Client: What surface does this minibinder cover on its target, an HPt domain-containing protein from Arthrobacter?

The target sequence is: MPGADAAHRFAATYTRMLPARVERINQALDDGDDHQAMDAVLSLKISSAMVGALQMEQHCARLEDALARTDRTGAAAAGEDVTRHQAELEKVLRVPGNKLLPVQALDKEGCSTPNKTGTLESNQTH

The starting binder is: MDLEEKVYEAFEEVLPDFPEEDRKKIARIFIELAKQSGLSDEYAERILKTLKKAFKKNKKYYLKVFKDFLDDQ

Co-folded model of the target and the binder:
Amino acid sequence: MPGADAAHRFAATYTRMLPARVERINQALDDGDDHQAMDAVLSLKISSAMVGALQMEQHCARLEDALARTDRTGAAAAGEDVTRHQAELEKVLRVPGNKLLPVQALDKEGCSTPNKTGTLESNQTH
Amino acid sequence: MDLEEKVYEAFEEVLPDFPEEDRKKIARIFIELAKQSGLSDEYAERILKTLKKAFKKNKKYYLKVFKDFLDDQ
Repeated sequence: MPGADAAHRFAATYTRMLPARVERINQALDDGDDHQAMDAVLSLKISSAMVGALQMEQHCARLEDALARTDRTGAAAAGEDVTRHQAELEKVLRVPGNKLLPVQALDKEGCSTPNKTGTLESNQTH
Repeated sequence: MDLEEKVYEAFEEVLPDFPEEDRKKIARIFIELAKQSGLSDEYAERILKTLKKAFKKNKKYYLKVFKDFLDDQ
């Protein structure tokens, strides 16, 4: 099928390059190079939207906004969110079958879990 | 309007400088990603709206992402 192979390659490329793209963001933040950080995060942002990783796209948008305001504390926090979400995406995107997971699963993590309490009770009720 | 028609129109709007063949290829990639993920048409439209807004905001950077992908293929 035309397009299906290209879609698989795009998603596989996104998954394979995800650690390097997050590393590039973190390195630029560590160096205080906002221009390189902006470049790296915008690249990750649009790729995330293409594959339906809307929560990662939102973390990237927050980092983008923090960089535009020269908000170092906000940028560091958003960068940590990007790194944390990378680990979640790698688990999800490496599911056998080489298929994208439903966007609902990637959009919010735990799409049926309304509780805000982050304790043992939250873990048992999921 | 059909989801596929909306996708093609969106990429015509945001990638006017790409050759038509390349625009169609990128649009097809989005359509196939949505199908393979089992997304509802409504949810896929939400993603498409997000893409359009992001692209219009930072067009230069997003052209680079798509060109790099196409050149790698």

Consultant: It covers a mostly helical face with a hydrophobic middle, including target F10, I46, M50, V51 and L54. Around that lie the target's acidic E57, E64, D65 and D107. The binder meets this face with its second, third and fourth helices. All structures and effects on binding here are computed, not measured, and may be mistaken.

Client: Call the best design so far the reference, with each round's swaps made in that binder. Round 1 has F30→E, Y43→F and F69→Y. F30 touches target M50, F69 touches target F10, and Y43 lies against target V103 and Q104 while hydrogen-bonding to D107. What happens?

Consultant: The trio is predicted to impair binding, and the variant has no reliable placement. A charge beside methionine or the missing tyrosine hydroxyl could be responsible, but the effects can't be separated.

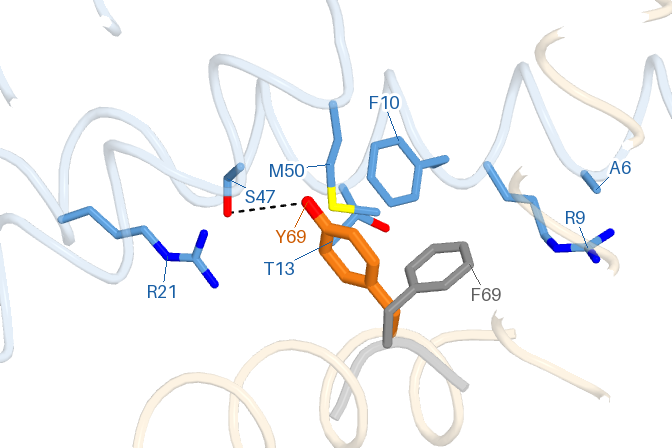
Binder F69→Y is shown with the old side chain gray, the new one orange, and target residues including R9, F10 and M50 blue. Dashes in these pictures mark polar contacts in a single prediction; some don't hold up in repeat predictions, and the text doesn't count them.

Client: Round 2 tries S37→K, Y43→W and T50→Y. S37 grazes target L100 and L101, Y43 bonds to target D107, and T50 rests on target E57.

Consultant: This variant is inferior by the score, and its position is uncertain. All three side chains grow, so crowding is one possibility.

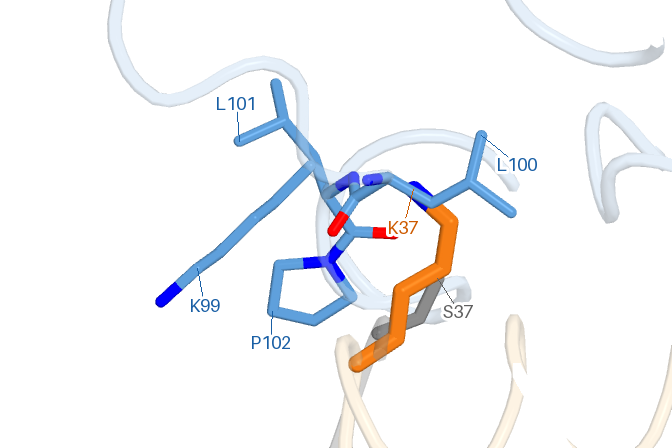
Binder S37→K is overlaid on the earlier pose beside target K99, L100, L101 and P102.

Client: Round 3 changes that serine near target L100 and L101 by itself, with S37→L.

Consultant: It is predicted to improve binding and becomes the reference. L37 settles against target V51 and L100, suggesting that a larger nonpolar side chain covers a greasy patch that serine hardly reaches. Elsewhere, binder Q36 gains hydrogen bonds to the backbone of target A4 and H8, and the binder's S40 backbone bonds to target Q104. Some contacts go, including binder I29 with target F10.

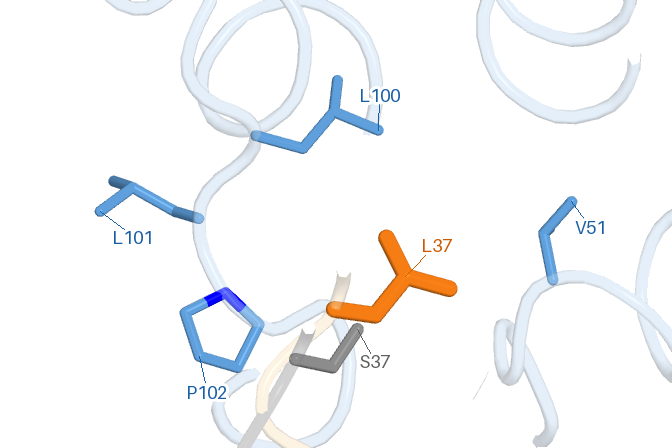
Binder S37→L appears with target V51, L100, L101 and P102.

Client: Round 4 combines E32→D, A54→V and Y62→N. E32 lies on target G3 and A4, while Y62 meets target I46, which A54 only brushes.

Consultant: Together they are predicted to impair binding greatly. No dependable arrangement emerges, though taking an aromatic ring away from target I46 is a plausible cost.

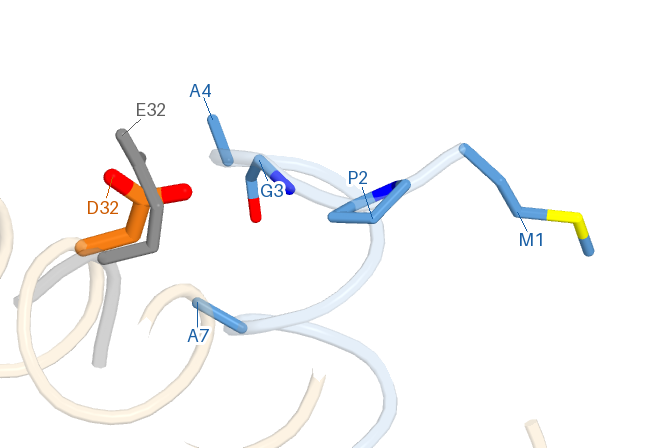
Binder E32→D is drawn near target G3, A4 and A7.

Client: What about I29→V and Y62→R in round 5? I29 contacts target A6 and A7, and Y62 contacts target I46.

Consultant: The pair is far inferior by the score, with its contacts unresolved. Hydrophobic coverage may shrink at both sites. Binder Y62 is again replaced in company, so it can't be singled out.

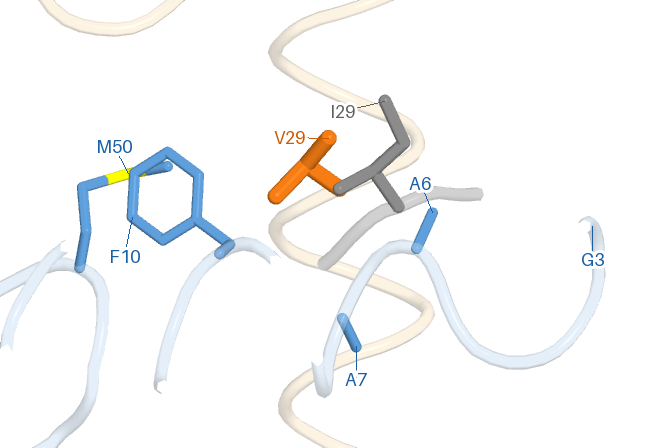
Binder I29→V is shown among target A6, A7, F10 and M50.

Client: Round 6 brings G38→N, in a loop that skims target Q104, and I47→R, where isoleucine sits against target G52 and L54.

Consultant: These are predicted to impair binding severely. N38 still only skims Q104. R47 keeps the L54 contact and hydrogen-bonds to the backbone of target A49 and M50, while binder Q36 loses target H8. The new bonds may not repay the cost of drawing a charged group out of water into a mostly nonpolar site.

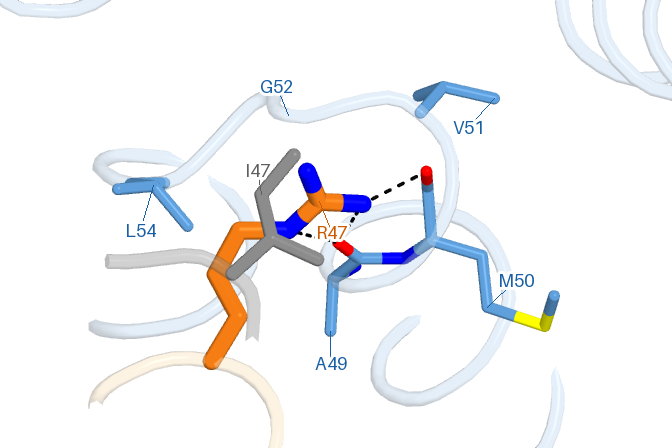
Binder I47→R appears beside target A49, M50, G52 and L54.

Client: Round 7 is Q36→E alone. The glutamine leans on target H8 and bonds to the backbone of target A4 and H8.

Consultant: By the score it is far inferior, and no trustworthy pose results. Glutamine's amide can donate hydrogen bonds to backbone carbonyls. Glutamate has a similar shape but is charged and cannot donate, which likely explains the drop.

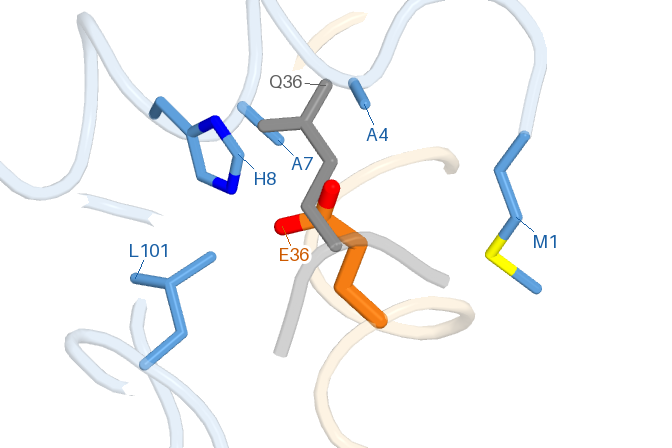
Binder Q36→E is drawn with target A4, A7, H8 and L101.

Client: Round 8 is T50→K, at the helix 3 threonine touching target E57. How does it fare?

Consultant: It is predicted to impair binding sharply. Lysine beside glutamate could form a salt bridge, but this variant can't be placed with confidence, and the contacts don't explain the loss.

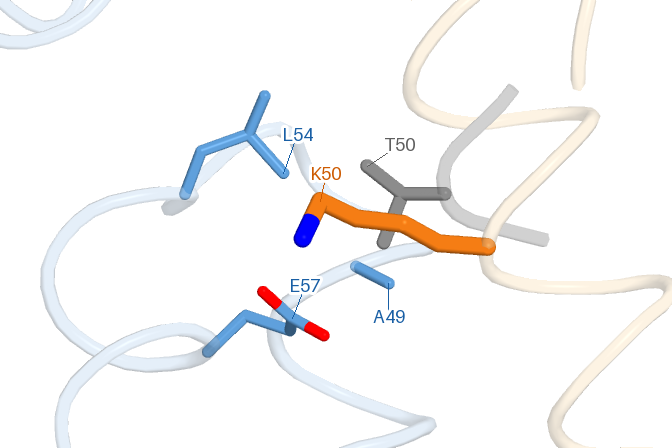
Binder T50→K is shown near target A49, L54 and E57.

Client: Round 9 has F30→H, Y61→A and V65→N. F30 covers target M50 and V65 covers target I46. Y61 touches target L42 and bonds to the backbone of target S43.

Consultant: The result is much inferior by the score, with no clear binding geometry. Each swap removes nonpolar surface, which probably suits this hydrophobic face poorly.

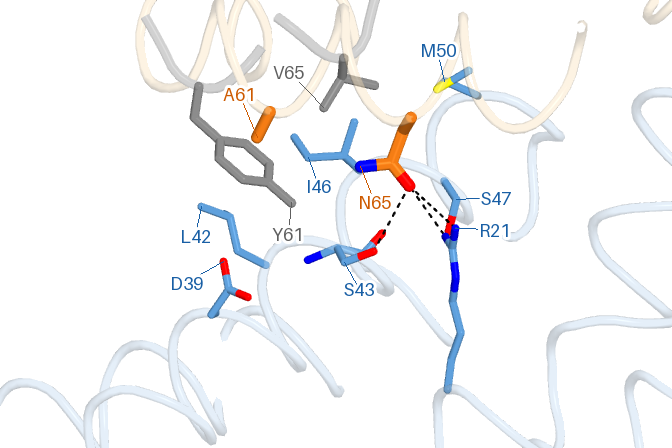
Binder Y61→A and V65→N appear with target D39, L42, S43 and I46.

Client: Round 10 tries L37→R, Y43→N and F66→Y. L37 meets target V51 and L100, and F66 meets target I46 and M50. In the reference, Y43 bonds to the backbone of target G52 and lies along L54, Q104 and D107.

Consultant: This set is predicted to impair binding heavily, and its new contacts are unknown. Arginine may be a poor match for the patch that leucine covers, though either other swap could contribute.

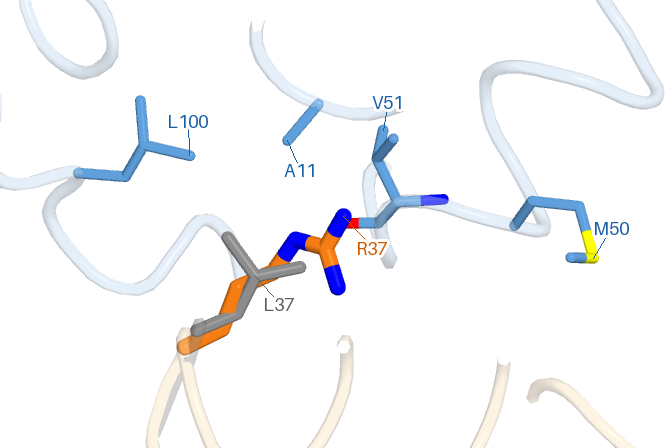
Binder L37→R is superimposed on the earlier pose near target A11, M50, V51 and L100.

Client: Round 11 returns to the threonine beside target E57 with T50→N.

Consultant: That is far inferior by the score and leaves the pose in doubt. Asparagine tends to suit helices poorly, which might matter, but the contacts offer no explanation.

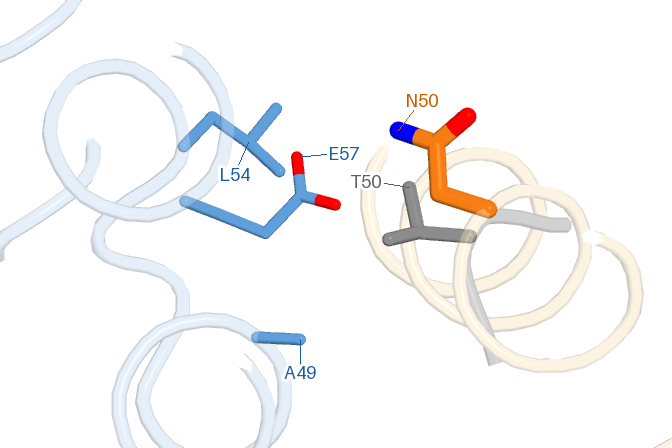
Binder T50→N is drawn beside target A49, L54 and E57.

Client: Round 12 joins Y43→R, L51→Q and Y61→E. Y43 spans target G52, L54, Q104 and D107. L51 rests on target I46 and M50, and Y61 meets target L42 and S43.

Consultant: They are predicted to impair binding greatly, with no settled complex to inspect. Trading two rings and a leucine for polar or charged groups presumably costs hydrophobic packing.

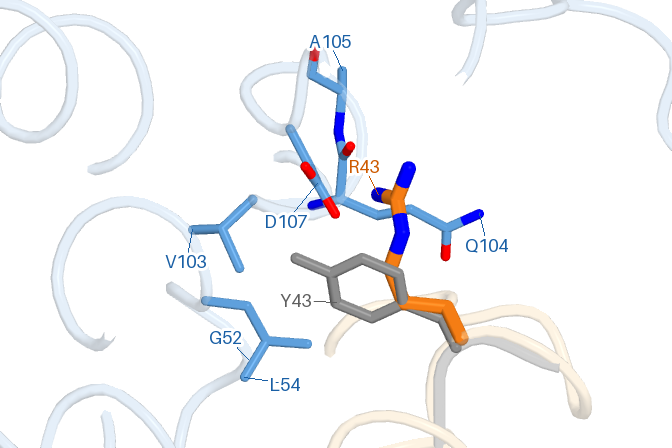
Binder Y43→R is laid onto the earlier pose by target G52, L54, Q104 and D107.

Client: In round 13 come F30→L, N58→F and F69→E. The phenylalanines touch target M50 and F10 respectively, and N58 hydrogen-bonds to target E64.

Consultant: By the score, the variant is inferior by a wide margin. Its placement is unreliable, but phenylalanine can't reproduce asparagine's side-chain hydrogen bond, and glutamate seems an unlikely partner for target F10.

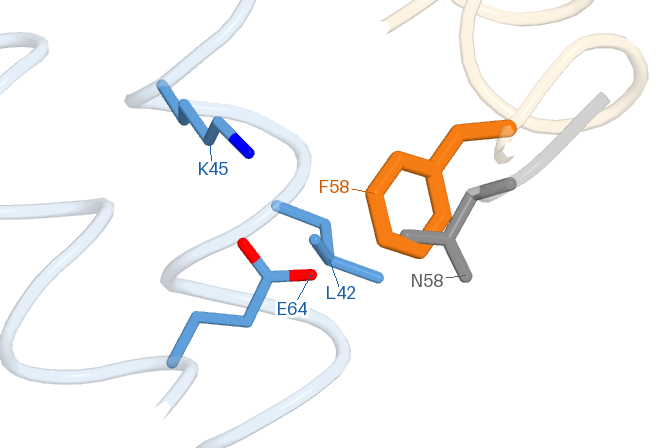
Binder N58→F is overlaid on the earlier pose with target L42, K45 and E64.

Client: Round 14 pairs E42→Q with K57→H. E42 has no lasting target contact, while K57 forms salt bridges with target E64 and D65.

Consultant: The pair is predicted to impair binding strongly, and no convincing pose appears. Histidine is shorter and mostly neutral, so lost salt bridges are the likelier cause, although neither swap is isolated.

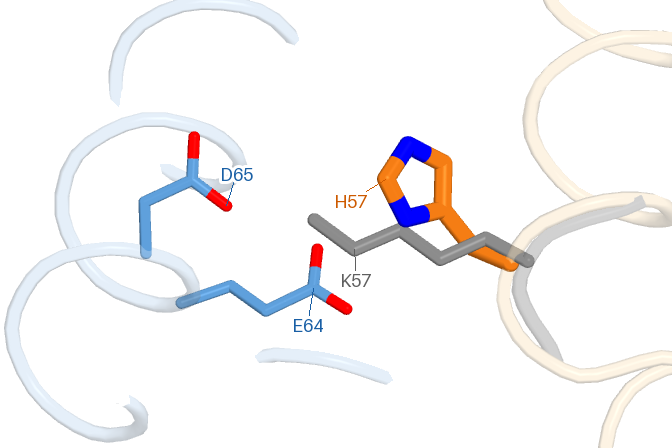
Binder K57→H is set onto the earlier pose beside target E64 and D65.

Client: Round 15 has I29→A, Y43→F and L51→E. I29 touches target A6 and A7, Y43 bonds to target G52, and L51 lies on target I46 and M50.

Consultant: It comes out far inferior by the score, without a credible placement, so the round 3 design remains the reference. A carboxylate against those hydrophobic residues may be costly, as may the smaller alanine or the missing hydroxyl.

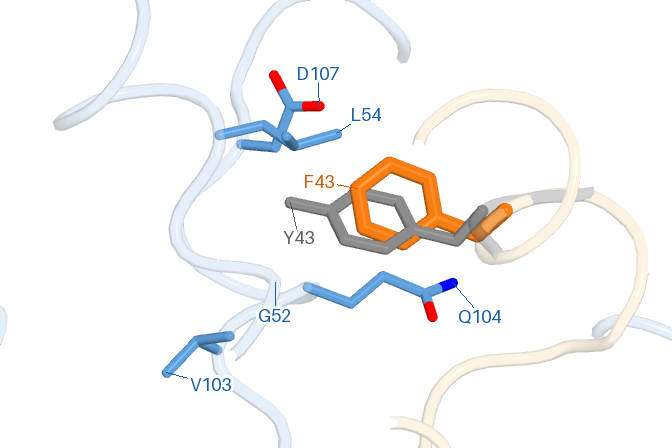
Binder Y43→F is superimposed on the earlier pose near target G52, L54, Q104 and D107.

Client: Round 16 combines R28→E, T50→K and V65→F. The old residues touch target P2, E57 and I46, respectively.

Consultant: This combination is predicted to improve binding, and all three swaps enter the reference. K50 forms a salt bridge with target E57 and a hydrogen bond to target Q58. F65 lies on target I46, and E28 has no persistent partner. Binder I47 also gains target A49, while binder Q36 loses target H8.

Since T50→K alone is far inferior in round 8, its effect seems to depend on its companions. Perhaps the larger ring at binder position 65 helps seat the helices so that lysine can pair, but R28→E could matter too.

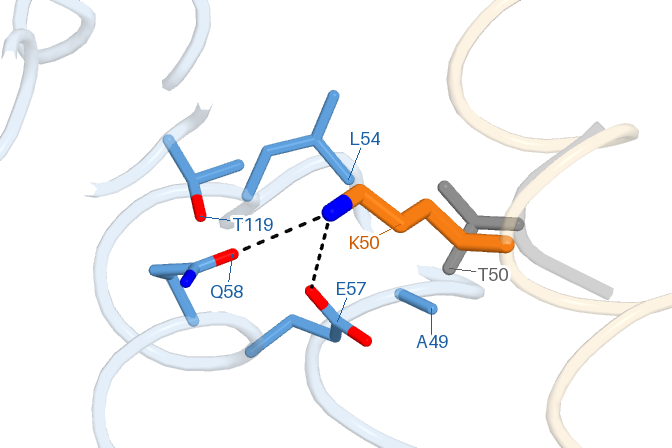
Binder T50→K appears with target A49, L54, E57 and Q58.

Client: Round 17 tries E32→V and Y43→E. E32 sits on target G3 and A4. Y43 bonds to target G52 and touches L54, Q104, D107 and now C111.

Consultant: The variant is inferior by the score and is not kept. V32 contacts target A4 and A7, but E43 holds no steady contact. Losing the ring's broad footprint and putting an acid near target D107 probably hurts, though valine's share is unknown.

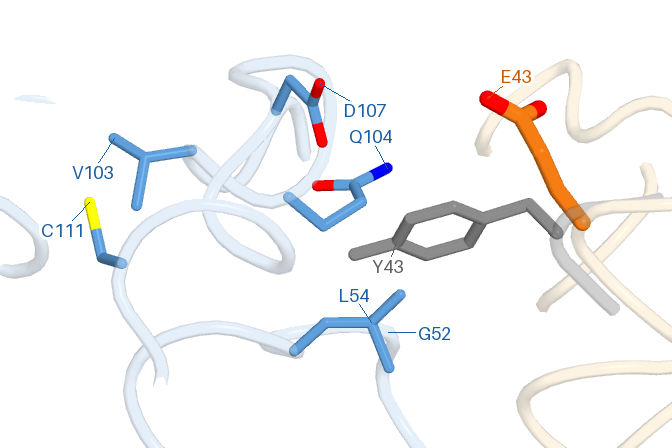
Binder Y43→E is shown among target G52, L54, Q104, D107 and C111.

Client: Round 18 makes K53→R and F69→W. K53 has no regular partner on the target, and F69 rests against target F10.

Consultant: This design is superior by the score, and both swaps are kept. R53 still finds no regular partner, while W69 stays against F10. The broader ring may cover it better, but neither swap can take the credit alone.

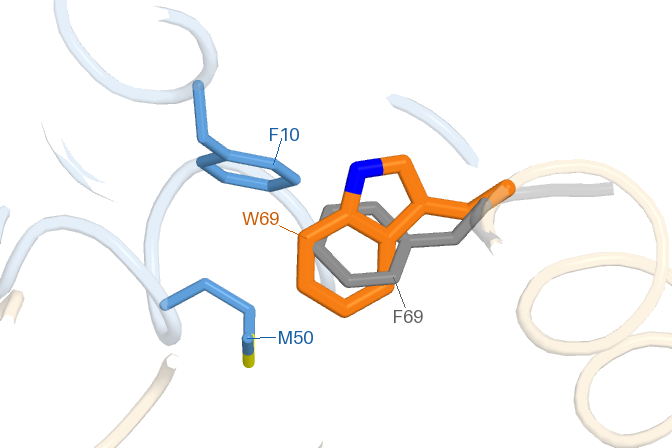
Binder F69→W is drawn with target F10 and M50.

Client: Which design is best overall?

Consultant: The round 18 design, which is far superior to the start by the score and has a confidently predicted interface. It carries R28→E, S37→L, T50→K, K53→R, V65→F and F69→W.

Its sequence is: MDLEEKVYEAFEEVLPDFPEEDRKKIAEIFIELAKQLGLSDEYAERILKKLKRAFKKNKKYYLKFFKDWLDDQ

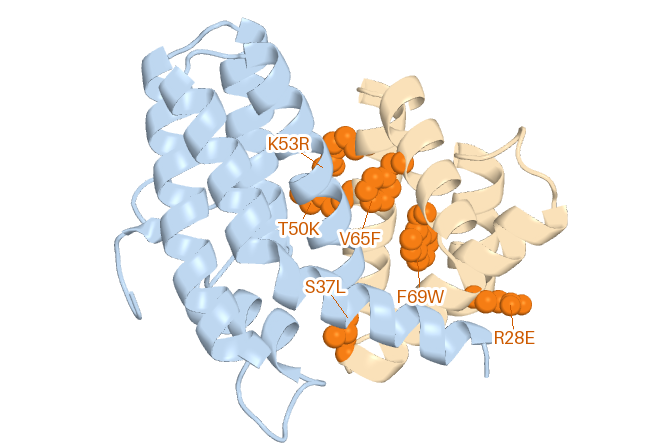
The whole final complex shows the target in pale blue and the binder in pale orange, with side chains that differ from the start as orange spheres.

Client: So what does this target want from a binder?

Consultant: The predictions favor nonpolar and aromatic side chains across the middle. Binder F30, L33, L51, Y62, F65 and F66 together cover target I46 and M50, binder W69 meets target F10, and binder I47 meets target L54. The clearest single gain is leucine at binder position 37, against target V51.

Around that core they favor specific polar partners. Binder Q36 bonds to the backbone of target A4 and H8, and binder Y43 combines a broad ring with a bond to target G52. Positive side chains meet the acidic rim: binder R46 with target D107, binder K57 with target E64 and D65, and binder K50 with target E57, though K50 is favored only alongside other swaps.

They disfavor glutamate at binder position 36 and asparagine at 50. Less certainly, because those swaps come in groups, they argue against putting charge at binder positions 30, 37, 47, 51 or 69, replacing the tyrosines at 43, 61 and 62, or giving up the lysine at 57.